# Nanobody designs against a 4Fe4S-binding SPASM domain-containing protein

The target was a 4Fe4S-binding SPASM domain-containing protein from Vallitalea longa.

Target sequence: MLIKKYNIPLEIKTIIMSYNYNSFKEIKEFCDENGFGYQVDADVFSKTNGVFSPQDLRMSSEQLHEVLLEIDKIRDFNLHEHTENELICPNIEYSLFIDSNGDAYPCNKYFIKVGNIYNNSIDDIWNNNPLISKLQNLKWKDTTCAKCRINKYCSKCPRVALLEDGNLLGKSSLACDFANVRCDLY

Starting nanobody, numbered sequentially: QVQLVESGGGLVQAGGSLRLSCGASGTIDGGQEMGWYRQASGKQRELVASILPGFPPEYADSVKGRFTISRDNAKNTVYLQMNSLKPEDTAVYYCKAEEYEGSSSDDYWGQGTQVTVSS

Predicted complex (target, then binder):
């Protein structure tokens, strides 16, 4: 295989849904046998325009009970108690996404432009932009999930909350489903 | 360029309701901070409500609990639902969009829509 011959790093990513939920293990075995990276994503959301079609593809509770531990192993999920002063997204402290036009965003999943590298220095964008500062001050205590009793089982990220609740500080039914199933499995 | 068009203003009795709309056109993609400002005769323009995608809406203290800002990204439209209107809410209401450029922003304003609340 040409990828092996030239020692090219390869990572395969699978989106796991109700109709393919039991096939990802074979893909992982293929990746392991060939020294490829493997990632999974089970985040299936409504479209931002209010059309509610992709959510029908989410795994059921029964499917999650069957596969979620293996998914968590692949994603390197670990139990983590979210403390009240913890940032809602730690990546905001050290990363910036820049697209092919030079437009800068807080991350590749949060698409509010904060500048353009052809018009602004990265230093100005990072240190002086009001949106970057606002994002760096959002903490777990500010979320609607601040007092959630199962928070150590939760893998919610701000993008998931934004897509489902319209609010970076909101909650996600998908993330809650995962957390509740994890309560049974861990 | 972003063009903003307000609608929904008019005359209403105290205690009534109005819903303002701001349609955005041009190269807007729904990623800007948007808000409503108002200017009463002889006064400075003041923030009424703003919405930044992903954050809780912000409101002036004088309108909290009575006004609700919302956004429909599919239509590039921002709404201001104004309930329990008072005569002091009488003003020209302006829609604003902000596009961040490092430490500053490019600001876009609508032409304004008159809201008059009679006692």
């Amino acid at each position: 295989m040409l990828i092996k011959k030239y020692n090219i790093p390869l990572e395969i990513k699978t989106i796991i849904m109700s109709y393919n939920y039991n096939s990802f293990k074979e893909i992982k075995e293929f990746c392991d046998e060939n020294g490829f990276g493997y990632q999974v994503d089970a985040d299936v959301f409504s479209k931002t325009n209010g059309v509610f079609s992709p959510q029908d593809l989410r795994m059921s509770s029964e499917q999650l009970h069957e596969v979620l531990l293996e998914i968590d192993k692949i994603r390197d999920f670990n139990l983590h108690e979210h403390t009240e002063n913890e940032l809602i997204c730690p990546n905001i402290e050290y990363s910036l996404f820049i697209d092919s036009n030079g437009d800068a965003y807080p991350c590749n999943k949060y698409f509010i432009k904060v500048g353009n590298i052809y018009n602004n220095s990265i230093d100005d964008i990072w240190n002086n932009n009001p949106l970057i500062s606002k994002l760096q001050n959002l903490k777990w205590k500010d979320t609607t999930c601040a007092k959630c009793r199962i928070n150590k089982y939760c893998s919610k990220c701000p993008r998931v909350a934004l897509l489902e609740d319209g609010n970076l500080l909101g909650k996600s039914s998908l993330a809650c489903d995962f957390a509740n199933v994890r309560c049974d499995l861990y | 360029q972003v063009q903003l068009v307000e609608s929904g203003g008019g005359l209403v009795q105290a205690g009534g309701s109005l819903r303002l709309s701001c349609g955005a056109s041009g190269t807007i993609d729904g990623g800007q901070e948007m808000g409503w400002y108002r200017q009463a005769s002889g006064k400075q323009r003041e923030l009424v409500a703003s919405i930044l995608p992903g954050f809780p809406p912000e409101y002036a203290d004088s309108v909290k609990g009575r006004f609700t800002i919302s956004r429909d990204n599919a239509k590039n439209t921002v709404y201001l639902q104004m309930n329990s209107l008072k005569p002091e809410d009488t003003a020209v209401y302006y829609c604003k969009a902000e596009e961040y450029e490092g430490s500053s922003s490019d600001d876009y304003w609508g032409q304004g829509t008159q809201v008059t609340v009679s006692s």

All structures and binding changes here were computed, and none was measured in the lab.

## CDR contacts around the target's Ile112 and Lys113

The first design combined G54A in CDR2 with E101D in CDR3 and was predicted to be strongly deleterious. In the parent, the starting nanobody, Gly54 made a backbone hydrogen bond with the target's Leu168, and Glu101 formed a salt bridge with its Lys113. Alanine restricts the backbone and aspartate has a shorter reach, but the variant could not be placed reliably, and either swap may have been responsible.

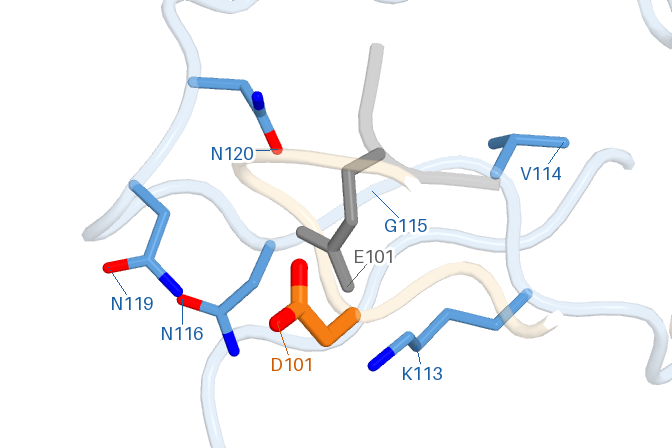
E101D overlaid on the parent's pose near the target's Lys113 and Asn120, with the old side chain gray, the new one orange and target residues blue. Here and below, any dashes link polar atoms that lie close in one sampled model; the description keeps to bonds found in a majority of the models.

G30E in CDR1, together with P53S in CDR2, was expected to enhance affinity. Gly30 had made no lasting contact, whereas Glu30 lay against the target's Ile112 and formed a salt bridge with its Arg159. Ser53 only grazed the target's Tyr110, giving up proline's backbone hydrogen bond there and its packing on Ile112. The new charge pair plausibly outweighed these losses, though neither swap was tested alone. This design became the parent.

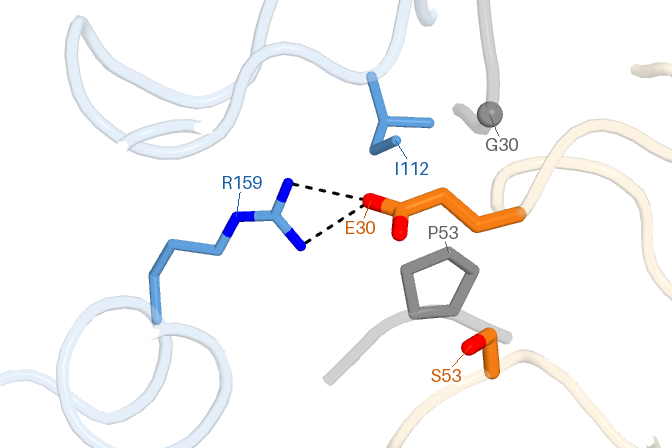
P53S and G30E, with the target's Ile112 and Arg159.

## The CDR3 tip and CDR2

With G102Y alone, the design ranked far worse. The binder's Gly102 had hydrogen-bonded through its backbone to the target's Val114 and Asn129, and the tyrosine variant found no convincing binding mode. Such a close backbone approach probably left little room for a side chain.

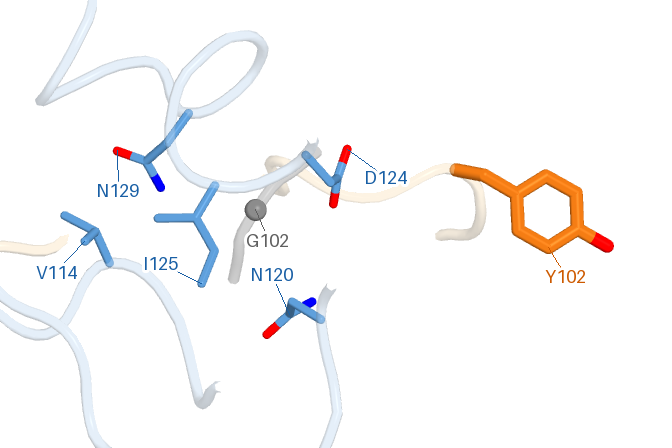
G102Y overlaid on the parent's pose among the target's Val114, Asn120, Asp124, Ile125 and Asn129.

Pairing G54S with S103P had a strongly negative predicted effect. The binder's Gly54 now only brushed the target's Leu162 and Leu168, but Ser103 bonded to the target's Asp124 through both backbone and side chain and rested against Asn128. Proline has neither an amide hydrogen nor a hydroxyl, a possible explanation, although the position of the variant was uncertain and G54S may have contributed.

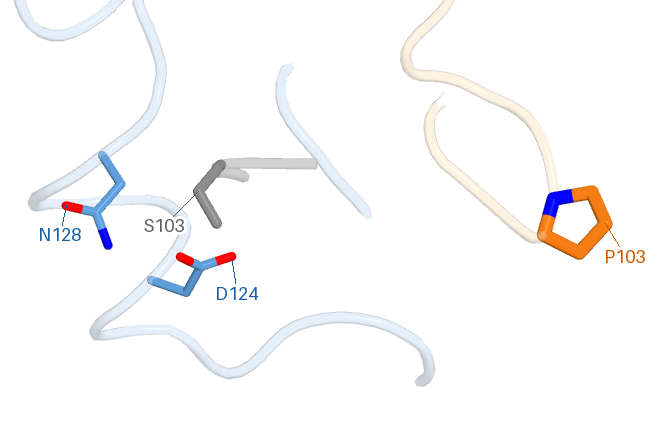
S103P overlaid on the parent's pose beside the target's Asp124 and Asn128.

A design carrying S53Y, F55Y and E101P was expected to be a much weaker binder. In the parent, Phe55 sat among the target's Leu131, Lys134, Leu135, Leu138 and Leu168, while Glu101 contacted Lys113, Gly115 and Asn120. The swaps enlarged the lightly engaged Ser53, brought a hydroxyl to a largely hydrophobic patch and constrained CDR3. No dependable pose emerged to tell these effects apart.

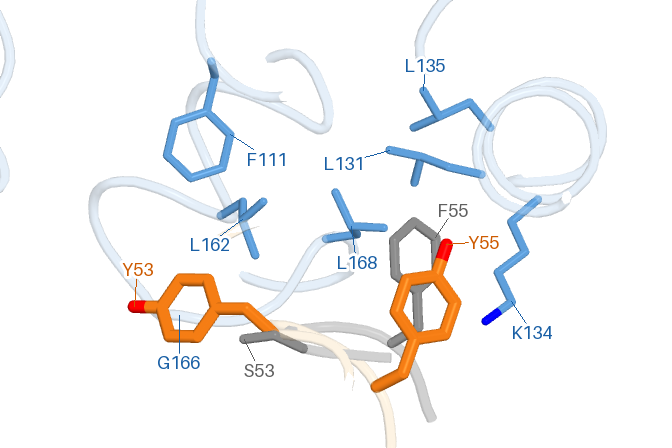
F55Y and S53Y, with target residues including Phe111, Leu131, Lys134, Leu135 and Leu168.

## CDR1 and the neighboring loops

The single CDR1 swap Q32A was predicted to be beneficial. Neither glutamine nor alanine touched the target consistently, and the only contact change was that the binder's Phe55 left the target's Leu138. The contacts did not explain the gain. Ala32 was carried forward in the new parent.

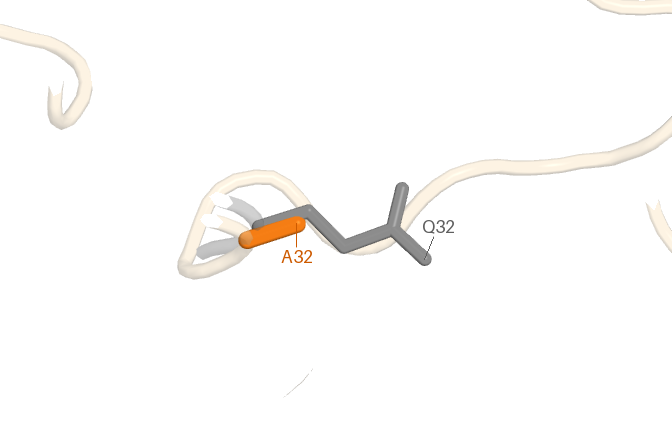
Q32A, with no target residue near enough to be drawn.

E30G, G31H and P56F together ranked far worse. Returning to Gly30 removed the side chain that had reached the target's Ile112 and Arg159. The other swaps put bulky rings in place of Gly31, which skimmed Ile112, and Pro56, which lay against the target's Leu169. Lost charge pairing and crowding were both possible, but the complex was too uncertain to say.

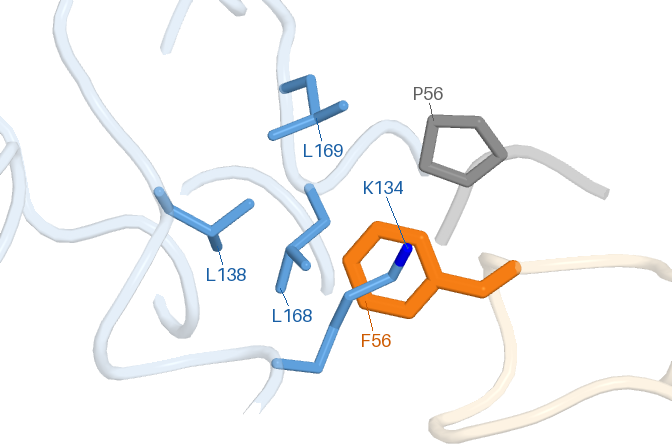
P56F, with the target's Lys134, Leu138, Leu168 and Leu169.

The combination of D29E, F55W and G102D was expected to reduce affinity. The binder's Glu29, like the aspartate before it, was only loosely near the target's Lys113. Trp55 kept phenylalanine's partners, reached the target's Leu138 and hydrogen-bonded to Tyr110. However, the pose shifted, Asp102 lost glycine's bonds to the target's Val114 and Asn129, and the binder's Ser103 let go of Asp124. The extra CDR2 contacts apparently did not make up for the disrupted CDR3.

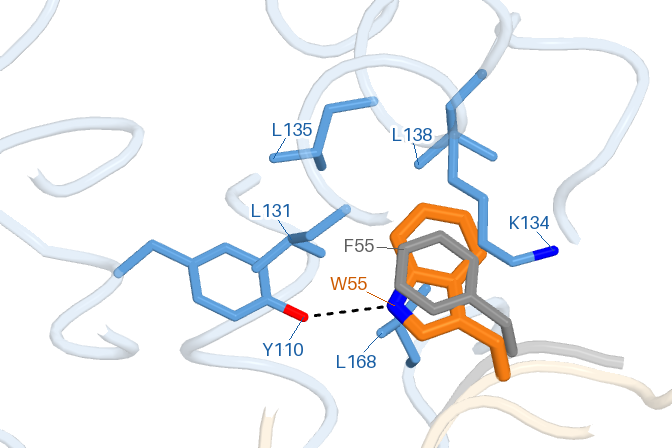
F55W, with the target's Tyr110, Leu131, Lys134, Leu135, Leu138 and Leu168.

## CDR3 along the target's Val114 to Asn129

For E33I with G102D and S103D, the predicted effect was strongly negative. The binder's Ile33 packed against the target's Pro130, which glutamate had only grazed. Both new aspartates, though, merely brushed the target's Asn120, and the former bonds to Val114, Asn129 and Asp124 were gone. Acidic side chains near Asp124 may have added repulsion to a poor fit.

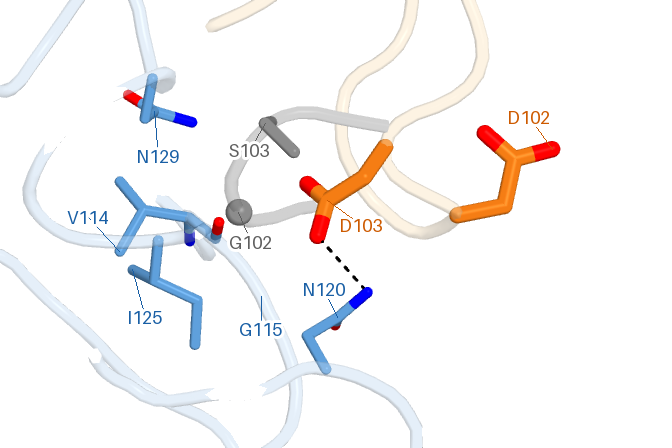
G102D and S103D, with the parent overlaid on the new pose near the target's Val114, Asn120 and Asn129.

G102A, made on its own, was predicted to be strongly deleterious. Ala102 lost glycine's backbone bonds to the target's Val114 and Asn129. Its neighbors loosened too: the binder's Glu101 left Gly115 and Asn120, and Ser103 lost its backbone bond to Asp124. That one methyl group did so much suggested a need for glycine's small size or its backbone freedom.

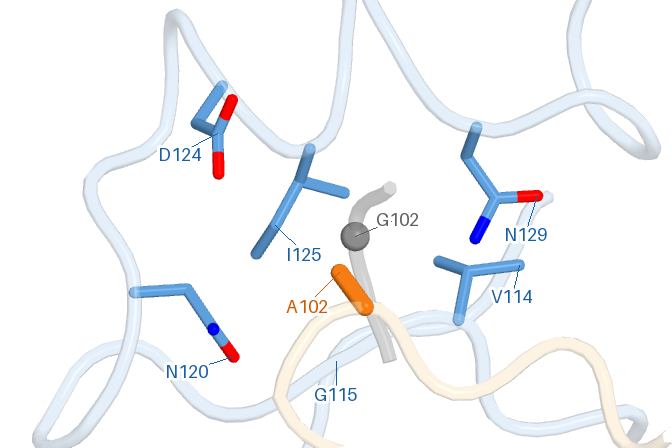
G102A among the target's Val114, Gly115, Asn120, Asp124, Ile125 and Asn129.

The design with G31P, E101Y and S104T was expected to be a stronger binder. Tyr101 kept glutamate's packing on the target's Gly115 and its backbone bond to Asn120, while the salt bridge to the target's Lys113 passed to the binder's Asp29. Pro31 and Thr104 made only glancing contacts.

Elsewhere, the binder's Ser53 gained a hydrogen bond to the target's Tyr110, and Leu52 reached Pro130. Contacts were lost between the binder's Phe55 and the target's Leu131, between Glu58 and Lys134, and between Gly102 and Asn129. Proline may have steadied CDR1, but no single swap could be credited. All three entered the new parent.

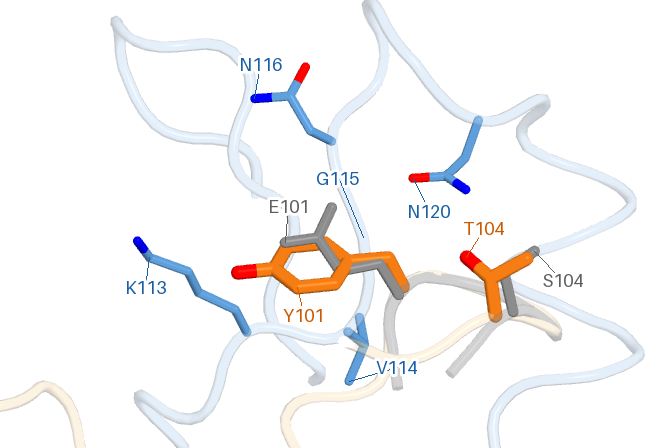
E101Y and S104T, with the target's Lys113, Val114, Gly115, Asn116 and Asn120.

## The binder's aromatic contacts and the CDR3 tip

F55L with Y100L ranked far worse. The parent's Phe55 had lain against the target's Lys134, Leu135, Leu138 and Leu168, and its Tyr100 had covered Pro130 while bonding through the backbone to Asn129. Leucine is hydrophobic but lacks a broad, flat face, which may have mattered at either site. The variant had no well-defined placement.

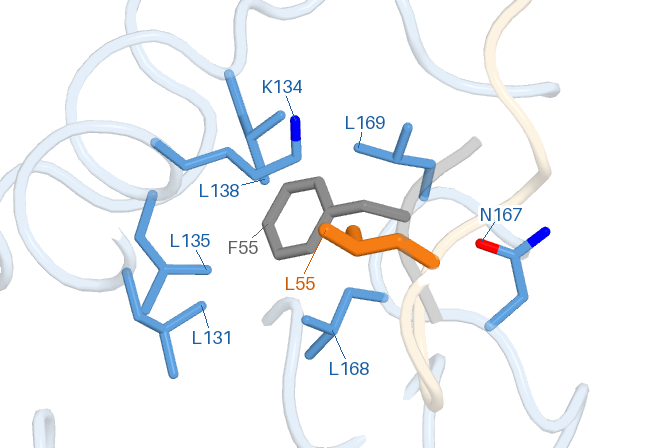
F55L, with target residues including Lys134, Leu135, Leu138 and Leu168.

F55I and Y101M were together expected to reduce affinity sharply. Ile55 retained the target's Leu138 and Leu168 but no longer reached Lys134 or Leu135. Met101 kept the backbone bond to the target's Asn120 and packed on Asn119 instead of Gly115. The binder's Glu30 also lost its salt bridge to Arg159. New backbone bonds from CDR2 to the target's Tyr110 and Leu168 seemingly did not compensate.

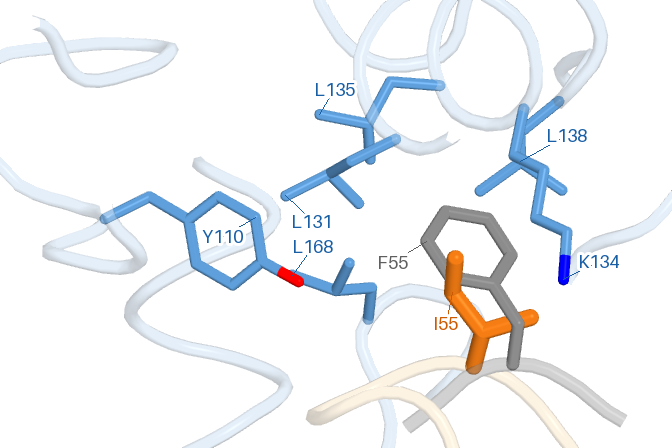
F55I, with the target's Tyr110, Leu131, Lys134, Leu135, Leu138 and Leu168.

The lone swap S103N had a strongly negative predicted effect. Serine had bonded to the target's Asp124 and rested against Asn128, and with asparagine the nanobody could not be docked with confidence. Asparagine can also donate hydrogen bonds, so the site probably called for serine's compact geometry as well as its polarity.

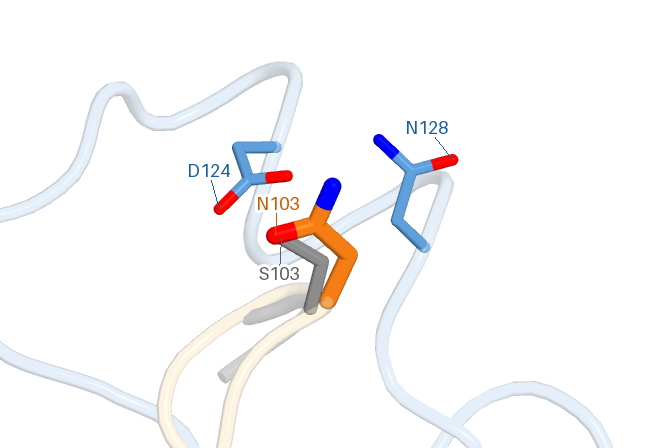
S103N beside the target's Asp124 and Asn128.

With G102H, the design was expected to be a much weaker binder. The parent's Gly102 still made its backbone bond to the target's Val114, whereas the histidine variant yielded no trustworthy pose. This fitted the earlier suggestion that the turn accommodated side chains poorly, whatever their chemistry.

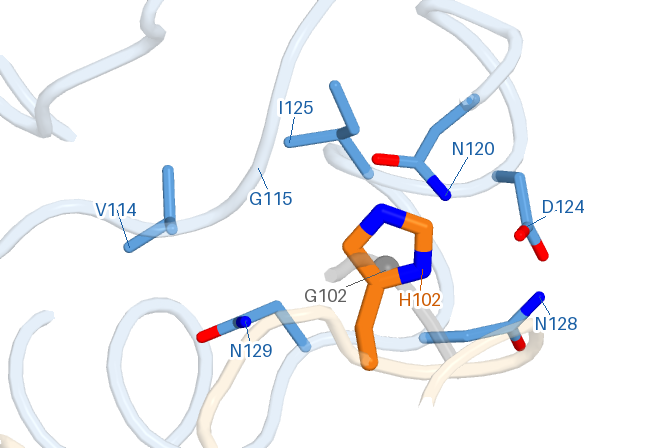
G102H, with target residues including Val114, Asn120, Asp124 and Asn129.

Y100E by itself ranked far worse. Glutamate preserved both the backbone bond to the target's Asn129 and the contact with Pro130, so local contacts did not account for the drop. Farther off, the binder's Leu52 left Pro130 and Ser53 lost its packing on the target's Tyr110, although Phe55 regained Leu131 and Glu58 regained Lys134. An aromatic ring may have covered the proline better than a charged chain could.

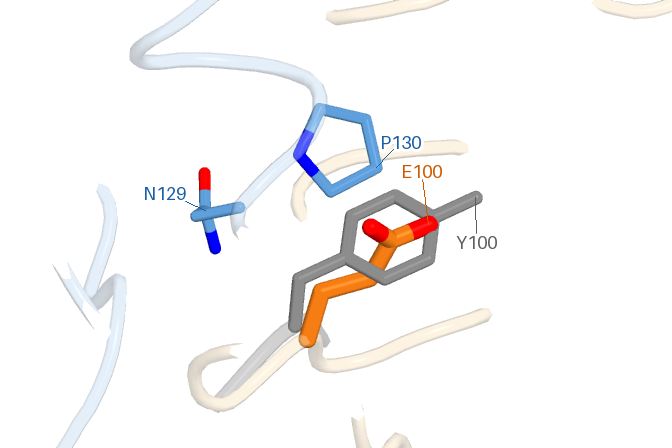
Y100E, with the target's Asn129 and Pro130.

Tested alone, F55Y was predicted to be strongly deleterious. Tyr55 hydrogen-bonded to the backbone of the target's Lys134 and still packed on Lys134 and Leu168, but it lost phenylalanine's contacts with Leu135 and Leu138. The binder's Leu52 and Ser53 also came away from the target's Pro130 and Tyr110, respectively. Satisfying the hydroxyl may have drawn the ring away from the leucines.

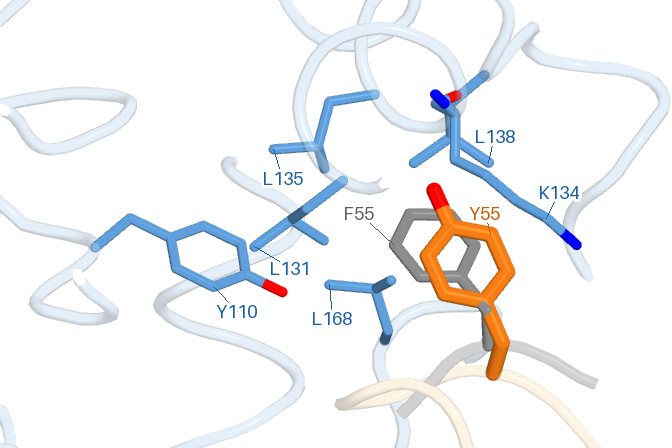
F55Y, with the target's Tyr110, Leu131, Lys134, Leu135, Leu138 and Leu168.

## The whole interface

The best design carried G30E, G31P, Q32A, P53S, E101Y and S104T. It ranked far better than the starting nanobody, and its predicted interface was moderately confident.

Final sequence: QVQLVESGGGLVQAGGSLRLSCGASGTIDEPAEMGWYRQASGKQRELVASILSGFPPEYADSVKGRFTISRDNAKNTVYLQMNSLKPEDTAVYYCKAEEYYGSTSDDYWGQGTQVTVSS

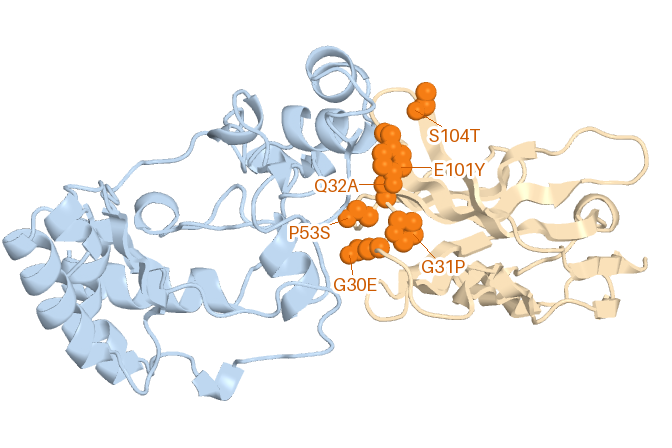
The final complex, with the target pale blue, the binder pale orange and side chains that differ from the start as orange spheres.

The predictions favored a CDR3 lying close against the target. The clearest preferences were for the binder's Gly102, bonded to the backbone of the target's Val114, and Ser103, with its small hydroxyl side chain at Asp124. Beside them, Tyr100 supplied a ring over the target's Pro130. Position 101 did not need an acid in the best design, where tyrosine lay on the target's Gly115 and Asp29 paired with Lys113.

In CDR2, the predictions favored the nonpolar ring of Phe55 against the target's Lys134, Leu135, Leu138 and Leu168. It was supported by the binder's Leu52 on Pro130, Leu131 and Lys134, Pro56 on Leu169, and Ser53 at Tyr110. In CDR1, the acidic Glu30 suited the target's Arg159, although its contribution was never isolated.

Single swaps argued against a side chain at binder position 102, asparagine at 103, glutamate at 100 and tyrosine at 55. Replacing Gly54 or putting an aliphatic residue at 55 also looked unfavorable, but only in combination with other swaps. Extra contacts at one position were not enough to improve the prediction when the CDR3 backbone bonds or the packing against the target's leucines gave way.